# Sequence Determinants of a Minibinder Interface on a Putative 3-Methyladenine DNA Glycosylase

## The target, the starting design and the site

Target, a putative 3-methyladenine DNA glycosylase from Bacteroidota (possibly one domain of it): MEKLSKEFYLQNNVVSVAKQLLGKIITVNNKKQSQQFRIVETEAYRGYDDKACHASNGMTNRNKVMFKNGGICYVYLCYGIHHLFNVVTNTEGNADAVLIRAVEPLVIETVNTNGPGKWTKEAGITTELNGADLLKKEIFISEEDKSNFRPVVASKRIGVEYAGEHALRLWRFYFGDSDFVSKKFKQDKILINSSTID

Starting minibinder, 83 residues: SAQARQLRDREQLKEFLRLIDEYKKLNEASDGLESDEDKAEFAALKDRYEDLSSDYIDADSDEQPKLLEEMEKVLEQMKALVQ

Co-folded model of the target and the binder:
Amino acid sequence: MEKLSKEFYLQNNVVSVAKQLLGKIITVNNKKQSQQFRIVETEAYRGYDDKACHASNGMTNRNKVMFKNGGICYVYLCYGIHHLFNVVTNTEGNADAVLIRAVEPLVIETVNTNGPGKWTKEAGITTELNGADLLKKEIFISEEDKSNFRPVVASKRIGVEYAGEHALRLWRFYFGDSDFVSKKFKQDKILINSSTID
Amino acid sequence: SAQARQLRDREQLKEFLRLIDEYKKLNEASDGLESDEDKAEFAALKDRYEDLSSDYIDADSDEQPKLLEEMEKVLEQMKALVQ
Repeated sequence: MEKLSKEFYLQNNVVSVAKQLLGKIITVNNKKQSQQFRIVETEAYRGYDDKACHASNGMTNRNKVMFKNGGICYVYLCYGIHHLFNVVTNTEGNADAVLIRAVEPLVIETVNTNGPGKWTKEAGITTELNGADLLKKEIFISEEDKSNFRPVVASKRIGVEYAGEHALRLWRFYFGDSDFVSKKFKQDKILINSSTID
Repeated sequence: SAQARQLRDREQLKEFLRLIDEYKKLNEASDGLESDEDKAEFAALKDRYEDLSSDYIDADSDEQPKLLEEMEKVLEQMKALVQ
């Protein structure tokens, strides 16, 4: 499995990156073990014109990581309990990021990874990884060598109702056949340009 | 009505935040547990509470009241251990 390049993370279309991250493998290394997960649910956030994005009102101490060059993670603590893991994308000054909402474990057993705070808890991800370089060994994302076709669904993002009309954007992507996706709506439809082209 | 739904959502959020605050206090109080059995039981309740709170965050408004009830039940069990 080959690590994603810096160029992958520097792409300027965060919606496209969110789709491309589906099926990629996250490796999380700690002192004693290596855990691997397949990404099955993502959400795109755009810093310039997206009221759902943390950066919509500008840079703060919390979100300043989002404004750096892509290829690092942005991890923050939600409600003091749940760590949420985001992939920073685009070039410096553009606070675009992809939230990883759910993953499939590759090696284990029935672990609880069907939600954005659940998989990070299982993986041991905390704010100590905030700003970590995804090109290094501690945490990184790779191509899966043998990808199979899986139906991709586009849906609305979860929990962003405060963003008004921006909450209606279909910037959440997931594999429709995965039992690990955190939320599926009955009205969701398969993307016409799913992986059938590749 | 739309106004009635907004009022319910606001009240549910207030209740959720109250339960989160209570959870944090109980978590601090658990430092005083001495028996291995009590520590293990508290850890299991902690895991269940955190799963419920994650589910609450992702849930539709019609699902959220039942999740709040379950979170309250878990908190009562945690309280009984740290008293």

Enzymes of this family remove alkylated bases from DNA. The site studied here combined a greasy patch, formed by the target's Tyr79 and Ile81, with a strongly basic surface carrying the target's Arg101, Lys118, Lys121 and Lys183. Between them lay polar and backbone-rich loop segments around the target's Asn112 and Gly115.

The binder met this surface mainly with two helices. On helix 1, Phe16 and Leu17 packed against the target's Tyr79, and Ile20 and Tyr23 against its Ile81. Helix 2 supplied most of the acidic residues, and Asp60 and Glu63 followed in the next loop and helix 3.

Every structure and every binding effect described below was computed; none was measured. Each trial altered the parent sequence, meaning the best design so far, and its substitutions were carried forward only if the result was predicted to rank higher.

## Trial 1: p.Tyr23Ile and p.Glu63Gln

In the parent sequence, the binder's Tyr23 packed on the target's Ile81, and Glu63 formed a salt bridge with the target's Lys183. The pair of substitutions produced a large predicted loss of binding, and the parent sequence was kept. The model did not place either new side chain reliably. Glutamine is uncharged, so the loss of the charge pair with Lys183 probably contributed.

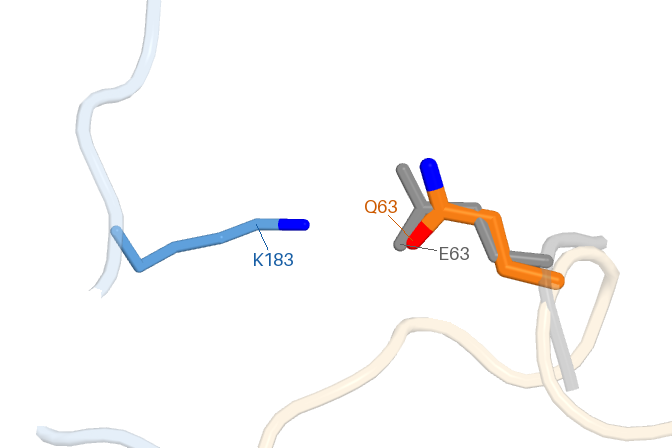
Close-up of p.Glu63Gln, with the old side chain in gray, the new one in orange and the target's Lys183 in blue. Only one of the repeated predictions is pictured each time, with dashes for its possible hydrogen bonds; some don't hold up in repeat predictions, and the text doesn't count them.

## Trial 2: p.Leu13Ile and p.Asp47Glu

Leu13, on helix 1, made only marginal contact with the target's Tyr79, whereas Asp47, on helix 2, formed a salt bridge with Lys121. Together the substitutions were predicted to weaken binding, and neither was retained. Glu47 preserved the salt bridge, while Ile13 lost its slight contact. These small changes do not readily explain the result.

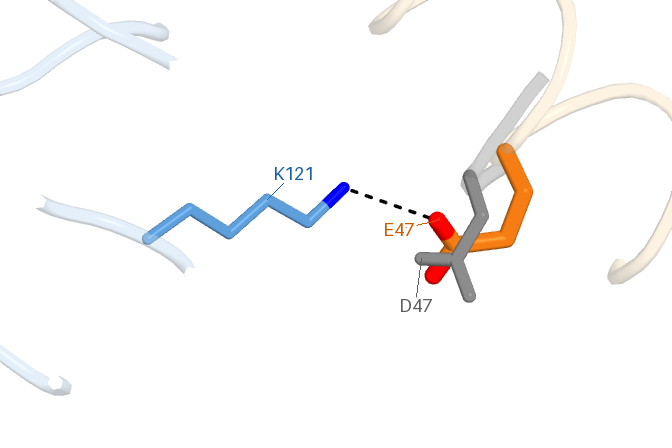
Close-up of p.Asp47Glu beside the target's Lys121.

## Trial 3: p.Phe16Leu and p.Ser53Trp

Phe16 packed on the target's Tyr79, and Ser53 hydrogen-bonded to its His82. The double variant ranked lower by prediction, leaving the parent sequence in place. Trp53 now packed on Tyr79 and Ile81, but its hydrogen bond to His82 was gone and Leu16 had no stable contact. Elsewhere, Leu17 and Lys24 lost their packing, and Ile20 shifted from Ile81 to Tyr79. The large indole may have displaced helix 1 from its earlier footing.

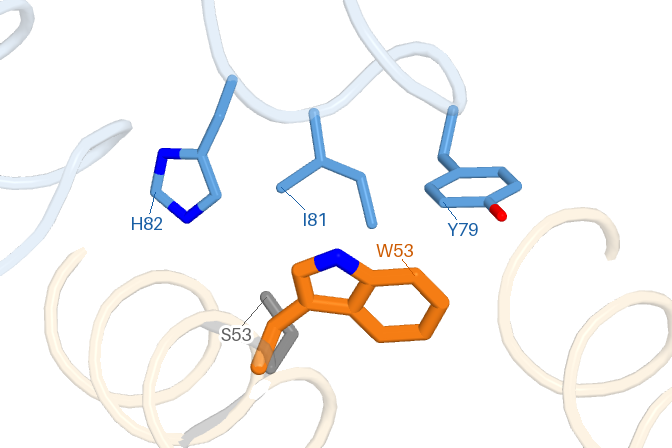
Close-up of p.Ser53Trp with the target's Tyr79, Ile81 and His82.

## Trial 4: p.Phe16Tyr, p.Lys24Tyr and p.Ser54Phe

Besides Phe16 on Tyr79, this trial altered Lys24, which packed on the target's Gly80, and Ser54, which packed on Lys118. Binding was predicted to weaken greatly, so the parent sequence stood. No dependable arrangement emerged for the three aromatic replacements. Phe54 would have set a bulky, nonpolar ring beside a charged lysine, a plausible but unproven cause.

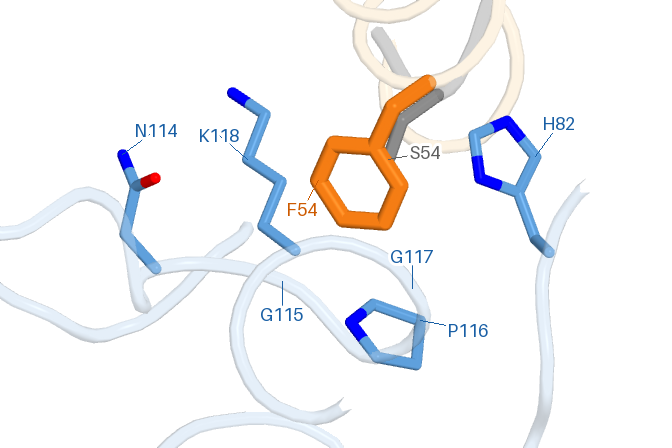
Close-up of p.Ser54Phe with target residues including Gly115, Pro116 and Lys118.

## Trial 5: p.Leu17Ala and p.Asp58Asn

Leu17 packed on the target's Tyr79. Asp58, near the end of helix 2, formed a salt bridge with Arg101 and packed on Ile158. The predicted loss was again large, and both original residues were restored. The new contacts could not be modelled with confidence. Asparagine lacks the negative charge needed to pair with Arg101, and alanine offers less greasy surface; either could have contributed.

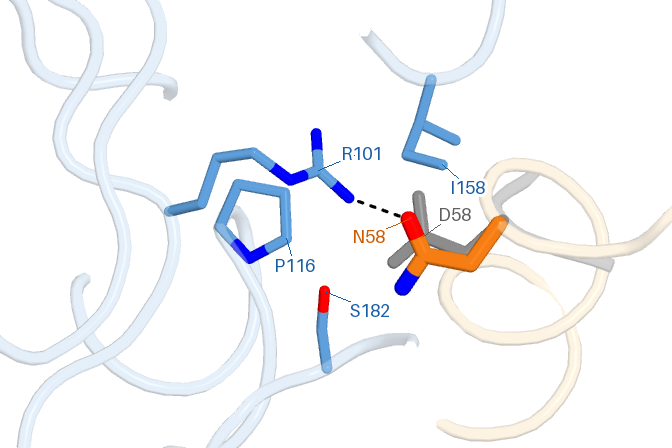
Close-up of p.Asp58Asn with the target's Arg101, Pro116, Ile158 and Ser182.

## Trial 6: p.Lys24Glu and p.Glu63Asp

Here the packing of Lys24 on Gly80 and the salt bridge from Glu63 to Lys183 were both at stake. The variant was predicted to bind less well than the parent sequence, which was retained. Neither new residue had a trustworthy placement. Aspartate keeps the charge of glutamate but is shorter, so its reach to Lys183 may have suffered.

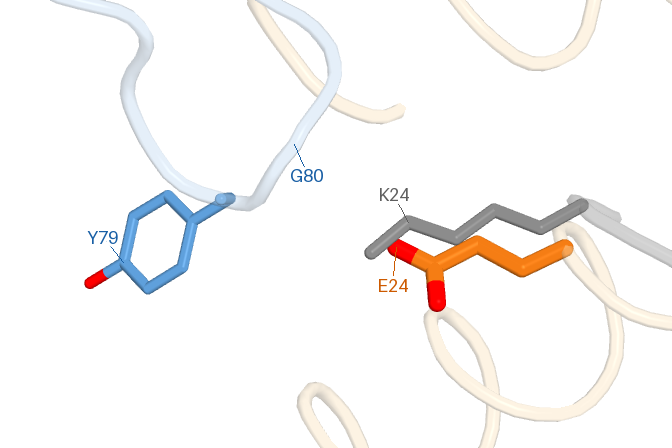
Close-up of p.Lys24Glu with the target's Tyr79 and Gly80.

## Trial 7: p.Glu50Arg, p.Asp51Asn and p.Asp60Ala

Glu50 packed on the target's Ile81 and formed a salt bridge with Lys121; Asp51 hydrogen-bonded to Asn112; Asp60 formed a salt bridge with Lys183. This combination carried a predicted loss and was not adopted. Arg50 packed on Ile81, His82 and Lys121 and hydrogen-bonded to the backbone of Ile81, yet it brought like charge close to Lys121. Asn51 kept its hydrogen bond, while Ala60 had no stable contact. Fewer favorable charge pairs probably outweighed the added packing.

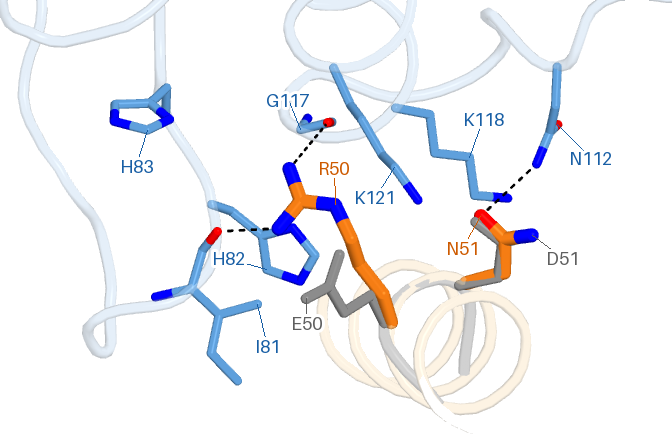
Close-up of p.Glu50Arg and p.Asp51Asn with target residues including Ile81, Asn112 and Lys121.

## Trial 8: p.Ser53Gly, p.Asp58Asn and p.Glu63Asp

These substitutions touched the hydrogen bond from Ser53 to the target's His82, the contacts of Asp58 with Arg101 and Ile158, and the salt bridge from Glu63 to Lys183. The triple variant ranked far lower in the predictions, and the parent sequence persisted. Its interface was not resolved confidently. Glycine has no side chain with which to replace serine's hydrogen bond, one likely cost among several.

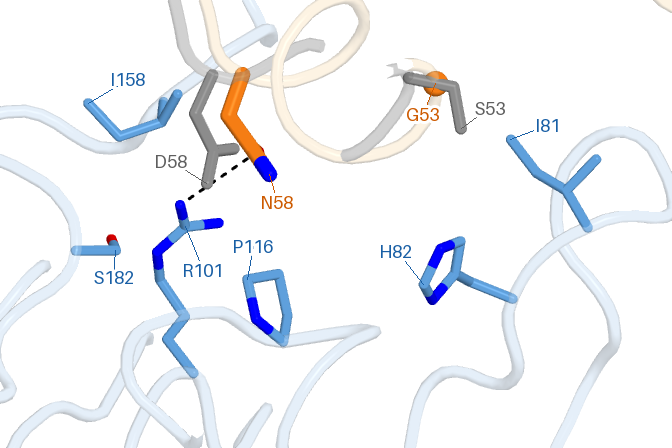
Close-up of p.Asp58Asn and p.Ser53Gly with target residues including His82, Arg101 and Ile158.

## Trial 9: p.Glu50Arg and p.Asp58Asn

Both original residues were acids facing basic partners: Glu50 with the target's Lys121 and Asp58 with its Arg101. Glu50 also packed on Ile81, and Asp58 on Ile158. A severe predicted loss followed, and the parent sequence remained. The contacts of Arg50 and Asn58 were left uncertain. Removing two negative charges opposite a basic surface is the simplest explanation.

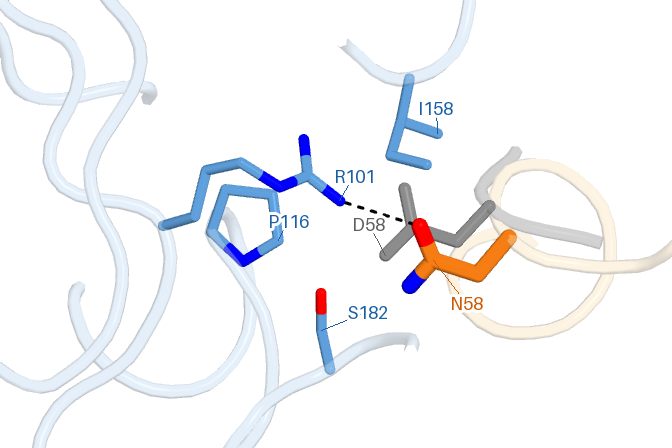
Close-up of p.Asp58Asn, showing the target's Arg101, Pro116, Ile158 and Ser182.

## Trial 10: p.Phe16Tyr and p.Glu50Arg

Phe16 provided aromatic packing on the target's Tyr79, and Glu50 combined packing on Ile81 with a salt bridge to Lys121. The pair was predicted to weaken binding and was set aside. No firm contacts could be assigned to the new residues. Arginine's positive charge suits a neighboring lysine poorly, though the share owed to each substitution is unknown.

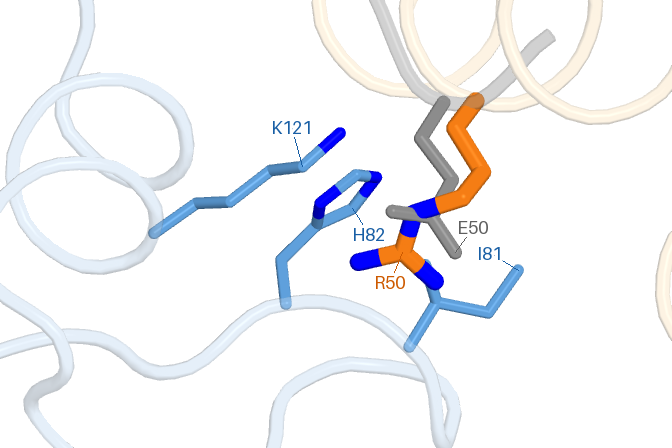
Close-up of p.Glu50Arg with the target's Ile81, His82 and Lys121.

## Trial 11: p.Lys24His and p.Ile57Leu

Lys24 packed on the target's Gly80, and Ile57, on helix 2, packed on Tyr79. With both substitutions in place, binding was predicted to strengthen greatly, and the double variant became the parent sequence. His24 kept the packing on Gly80 and added a hydrogen bond to the backbone of Tyr79; Leu57 still packed on Tyr79. The new hydrogen bond is a likely source of the gain, but the two effects were not separated.

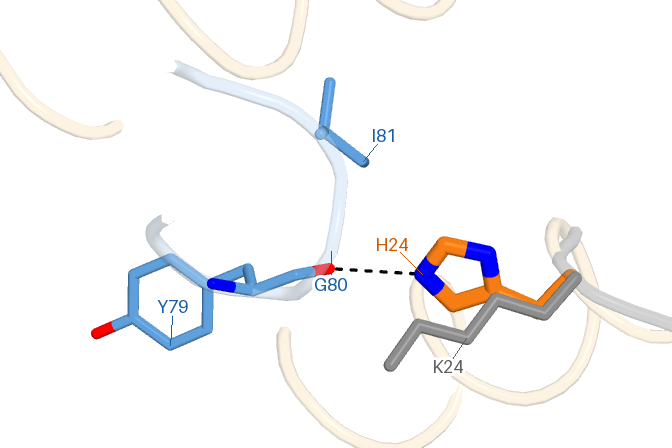
Close-up of p.Lys24His with the target's Tyr79, Gly80 and Ile81.

## Trial 12: p.Tyr23Leu, p.His24Asp and p.Asp47Tyr

Tyr23 packed on the target's Ile81, the newly acquired His24 contacted Tyr79 and Gly80, and Asp47 formed a salt bridge with Lys121. The outcome was a large predicted loss, and the parent sequence of Trial 11 was kept. The model settled on no reliable contacts for the three replacements. Tyr47 could not supply the negative charge that had paired with Lys121, which may explain part of the result.

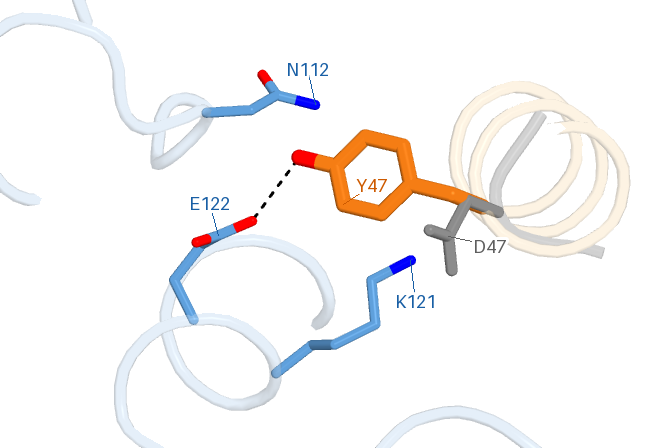
Close-up of p.Asp47Tyr with the target's Asn112, Lys121 and Glu122.

## Trial 13: p.Leu7Glu and p.Phe16Tyr

Leu7, on helix 1, had no stable contact with the target, whereas Phe16 packed on Tyr79. The variant ranked lower by prediction and was not carried forward. Glu7 likewise made no stable contact, and Tyr16 still packed on Tyr79. The listed contacts therefore leave the loss unexplained, although tyrosine's added polarity may be less suited to this greasy patch.

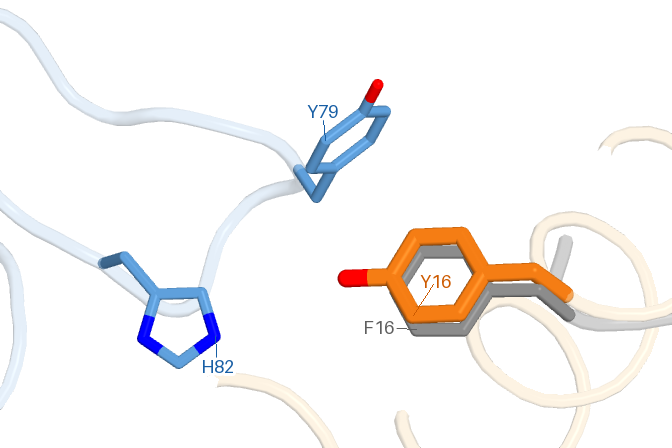
Close-up of p.Phe16Tyr with the target's Tyr79 and His82.

## Trial 14: p.Arg8Met, p.Asp47Ser and p.Ser54Gln

Arg8 had no stable target contact; Asp47 formed a salt bridge with the target's Lys121, and Ser54 packed on Lys118. The triple variant was predicted to strengthen binding and became the new parent sequence. Ser47 hydrogen-bonded to Lys121 through both its backbone and its side chain. Gln54 packed on Gly115, Pro116 and Lys118 and hydrogen-bonded to the backbone of Gly117. The unchanged Asp51 gained packing on Lys118 and a salt bridge with Lys121. Glutamine's longer polar side chain probably helped it engage more of the loop, while Met8 remained without stable contact.

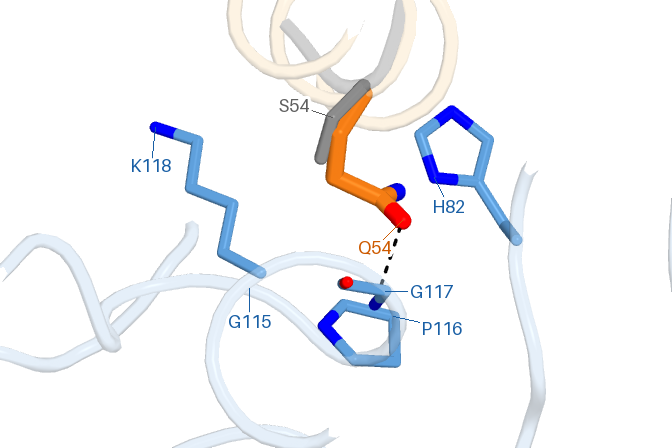
Close-up of p.Ser54Gln with target residues including Gly115, Pro116, Gly117 and Lys118.

## Trial 15: p.Ser47Glu and p.Gln54Ser

This trial altered two residues introduced in Trial 14: Ser47, with its hydrogen bonds to the target's Lys121, and Gln54, with its contacts from Gly115 to Lys118. The result was a predicted loss, and the parent sequence was preserved. Glu47 formed a salt bridge with Lys121, but Ser54 packed only on Lys118. Asp51 lost its contacts with Lys118 and Lys121, while Asp60 gained packing on Phe185. The shorter serine probably sacrificed much of the loop contact.

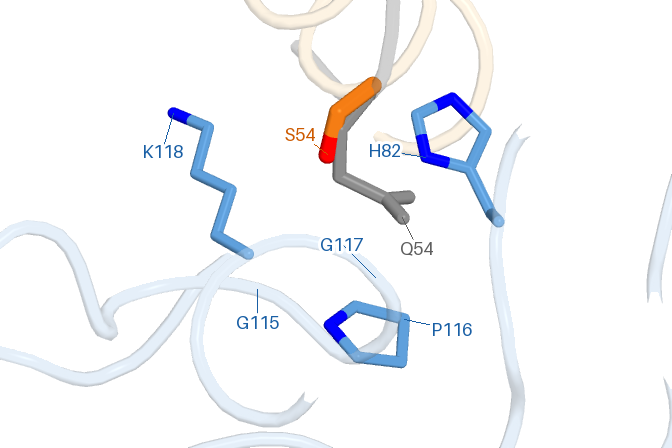
Close-up of p.Gln54Ser with target residues including Gly115, Pro116, Gly117 and Lys118.

## Trial 16: p.Tyr49Arg and p.Glu50Val

Tyr49 only grazed the target's Ile81, while Glu50 packed on Ile81 and formed a salt bridge with Lys121. Binding was predicted to weaken severely, and the parent sequence was retained. The variant's own contacts were not modelled reliably. Valine cannot form a salt bridge with Lys121, so the lost charge is a probable contributor.

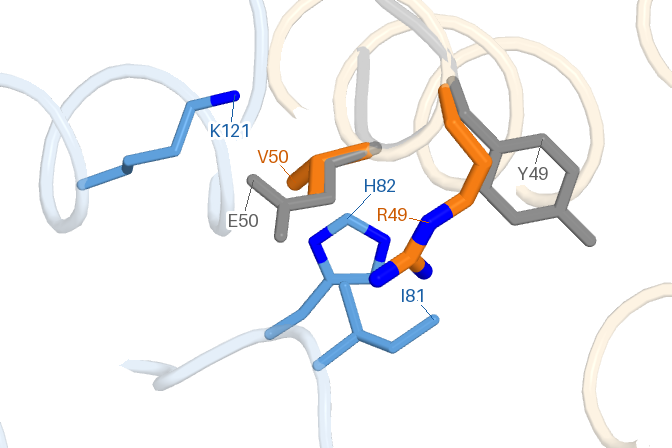
Close-up of p.Glu50Val and p.Tyr49Arg, with the variant laid onto the earlier design's pose, near the target's Ile81, His82 and Lys121.

## The final design

The best design overall was the parent sequence established in Trial 14. It carried p.Arg8Met, p.Lys24His, p.Asp47Ser, p.Ser54Gln and p.Ile57Leu, and was predicted to bind far better than the starting design.

Final minibinder: SAQARQLMDREQLKEFLRLIDEYHKLNEASDGLESDEDKAEFAALKSRYEDLSQDYLDADSDEQPKLLEEMEKVLEQMKALVQ

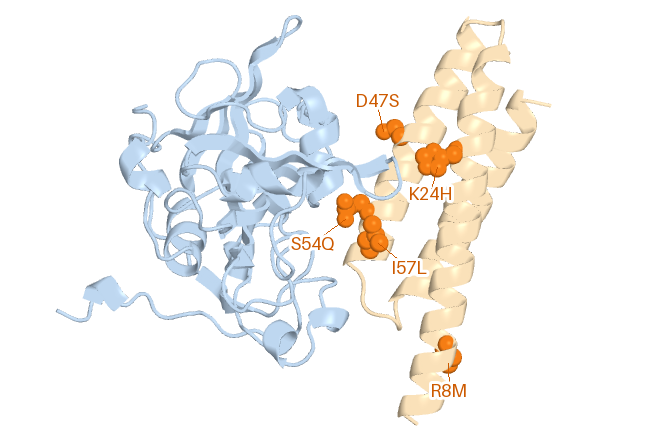
The whole final complex, with the target in pale blue, the binder in pale orange and the side chains that differ from the start as orange spheres.

## What this target wants from a binder

The predictions favored a greasy face on helix 1 against the target's Tyr79 and Ile81. Phe16, Leu17 and Tyr23 were each best left alone: every trial replacing one of them ranked lower, although always alongside other substitutions. At position 24, histidine was favored over lysine, in company with Leu57, while variants with tyrosine, glutamate or aspartate there lost ground.

Helix 2 needed acids opposite the basic residues. Glu50 suited Ile81 and Lys121 together, and variants with arginine or valine fared worse. Asp58 faced Arg101, and all three trials with asparagine there gave large predicted losses. Ser53 was best kept small and polar, near His82. Acidity was not required everywhere, however: Ser47 served well opposite Lys121 when combined with Gln54, whose long polar side chain suited the loop from Gly115 to Lys118.

Farther along, the predictions supported retaining Asp60 and Glu63 near Lys183, though neither was tested alone. What they advise against is positive charge beside Lys121, loss of the acid facing Arg101, and bulky aromatic residues at positions 53 and 54. Because substitutions were always combined, these remain preferences to be tested singly, and at the bench.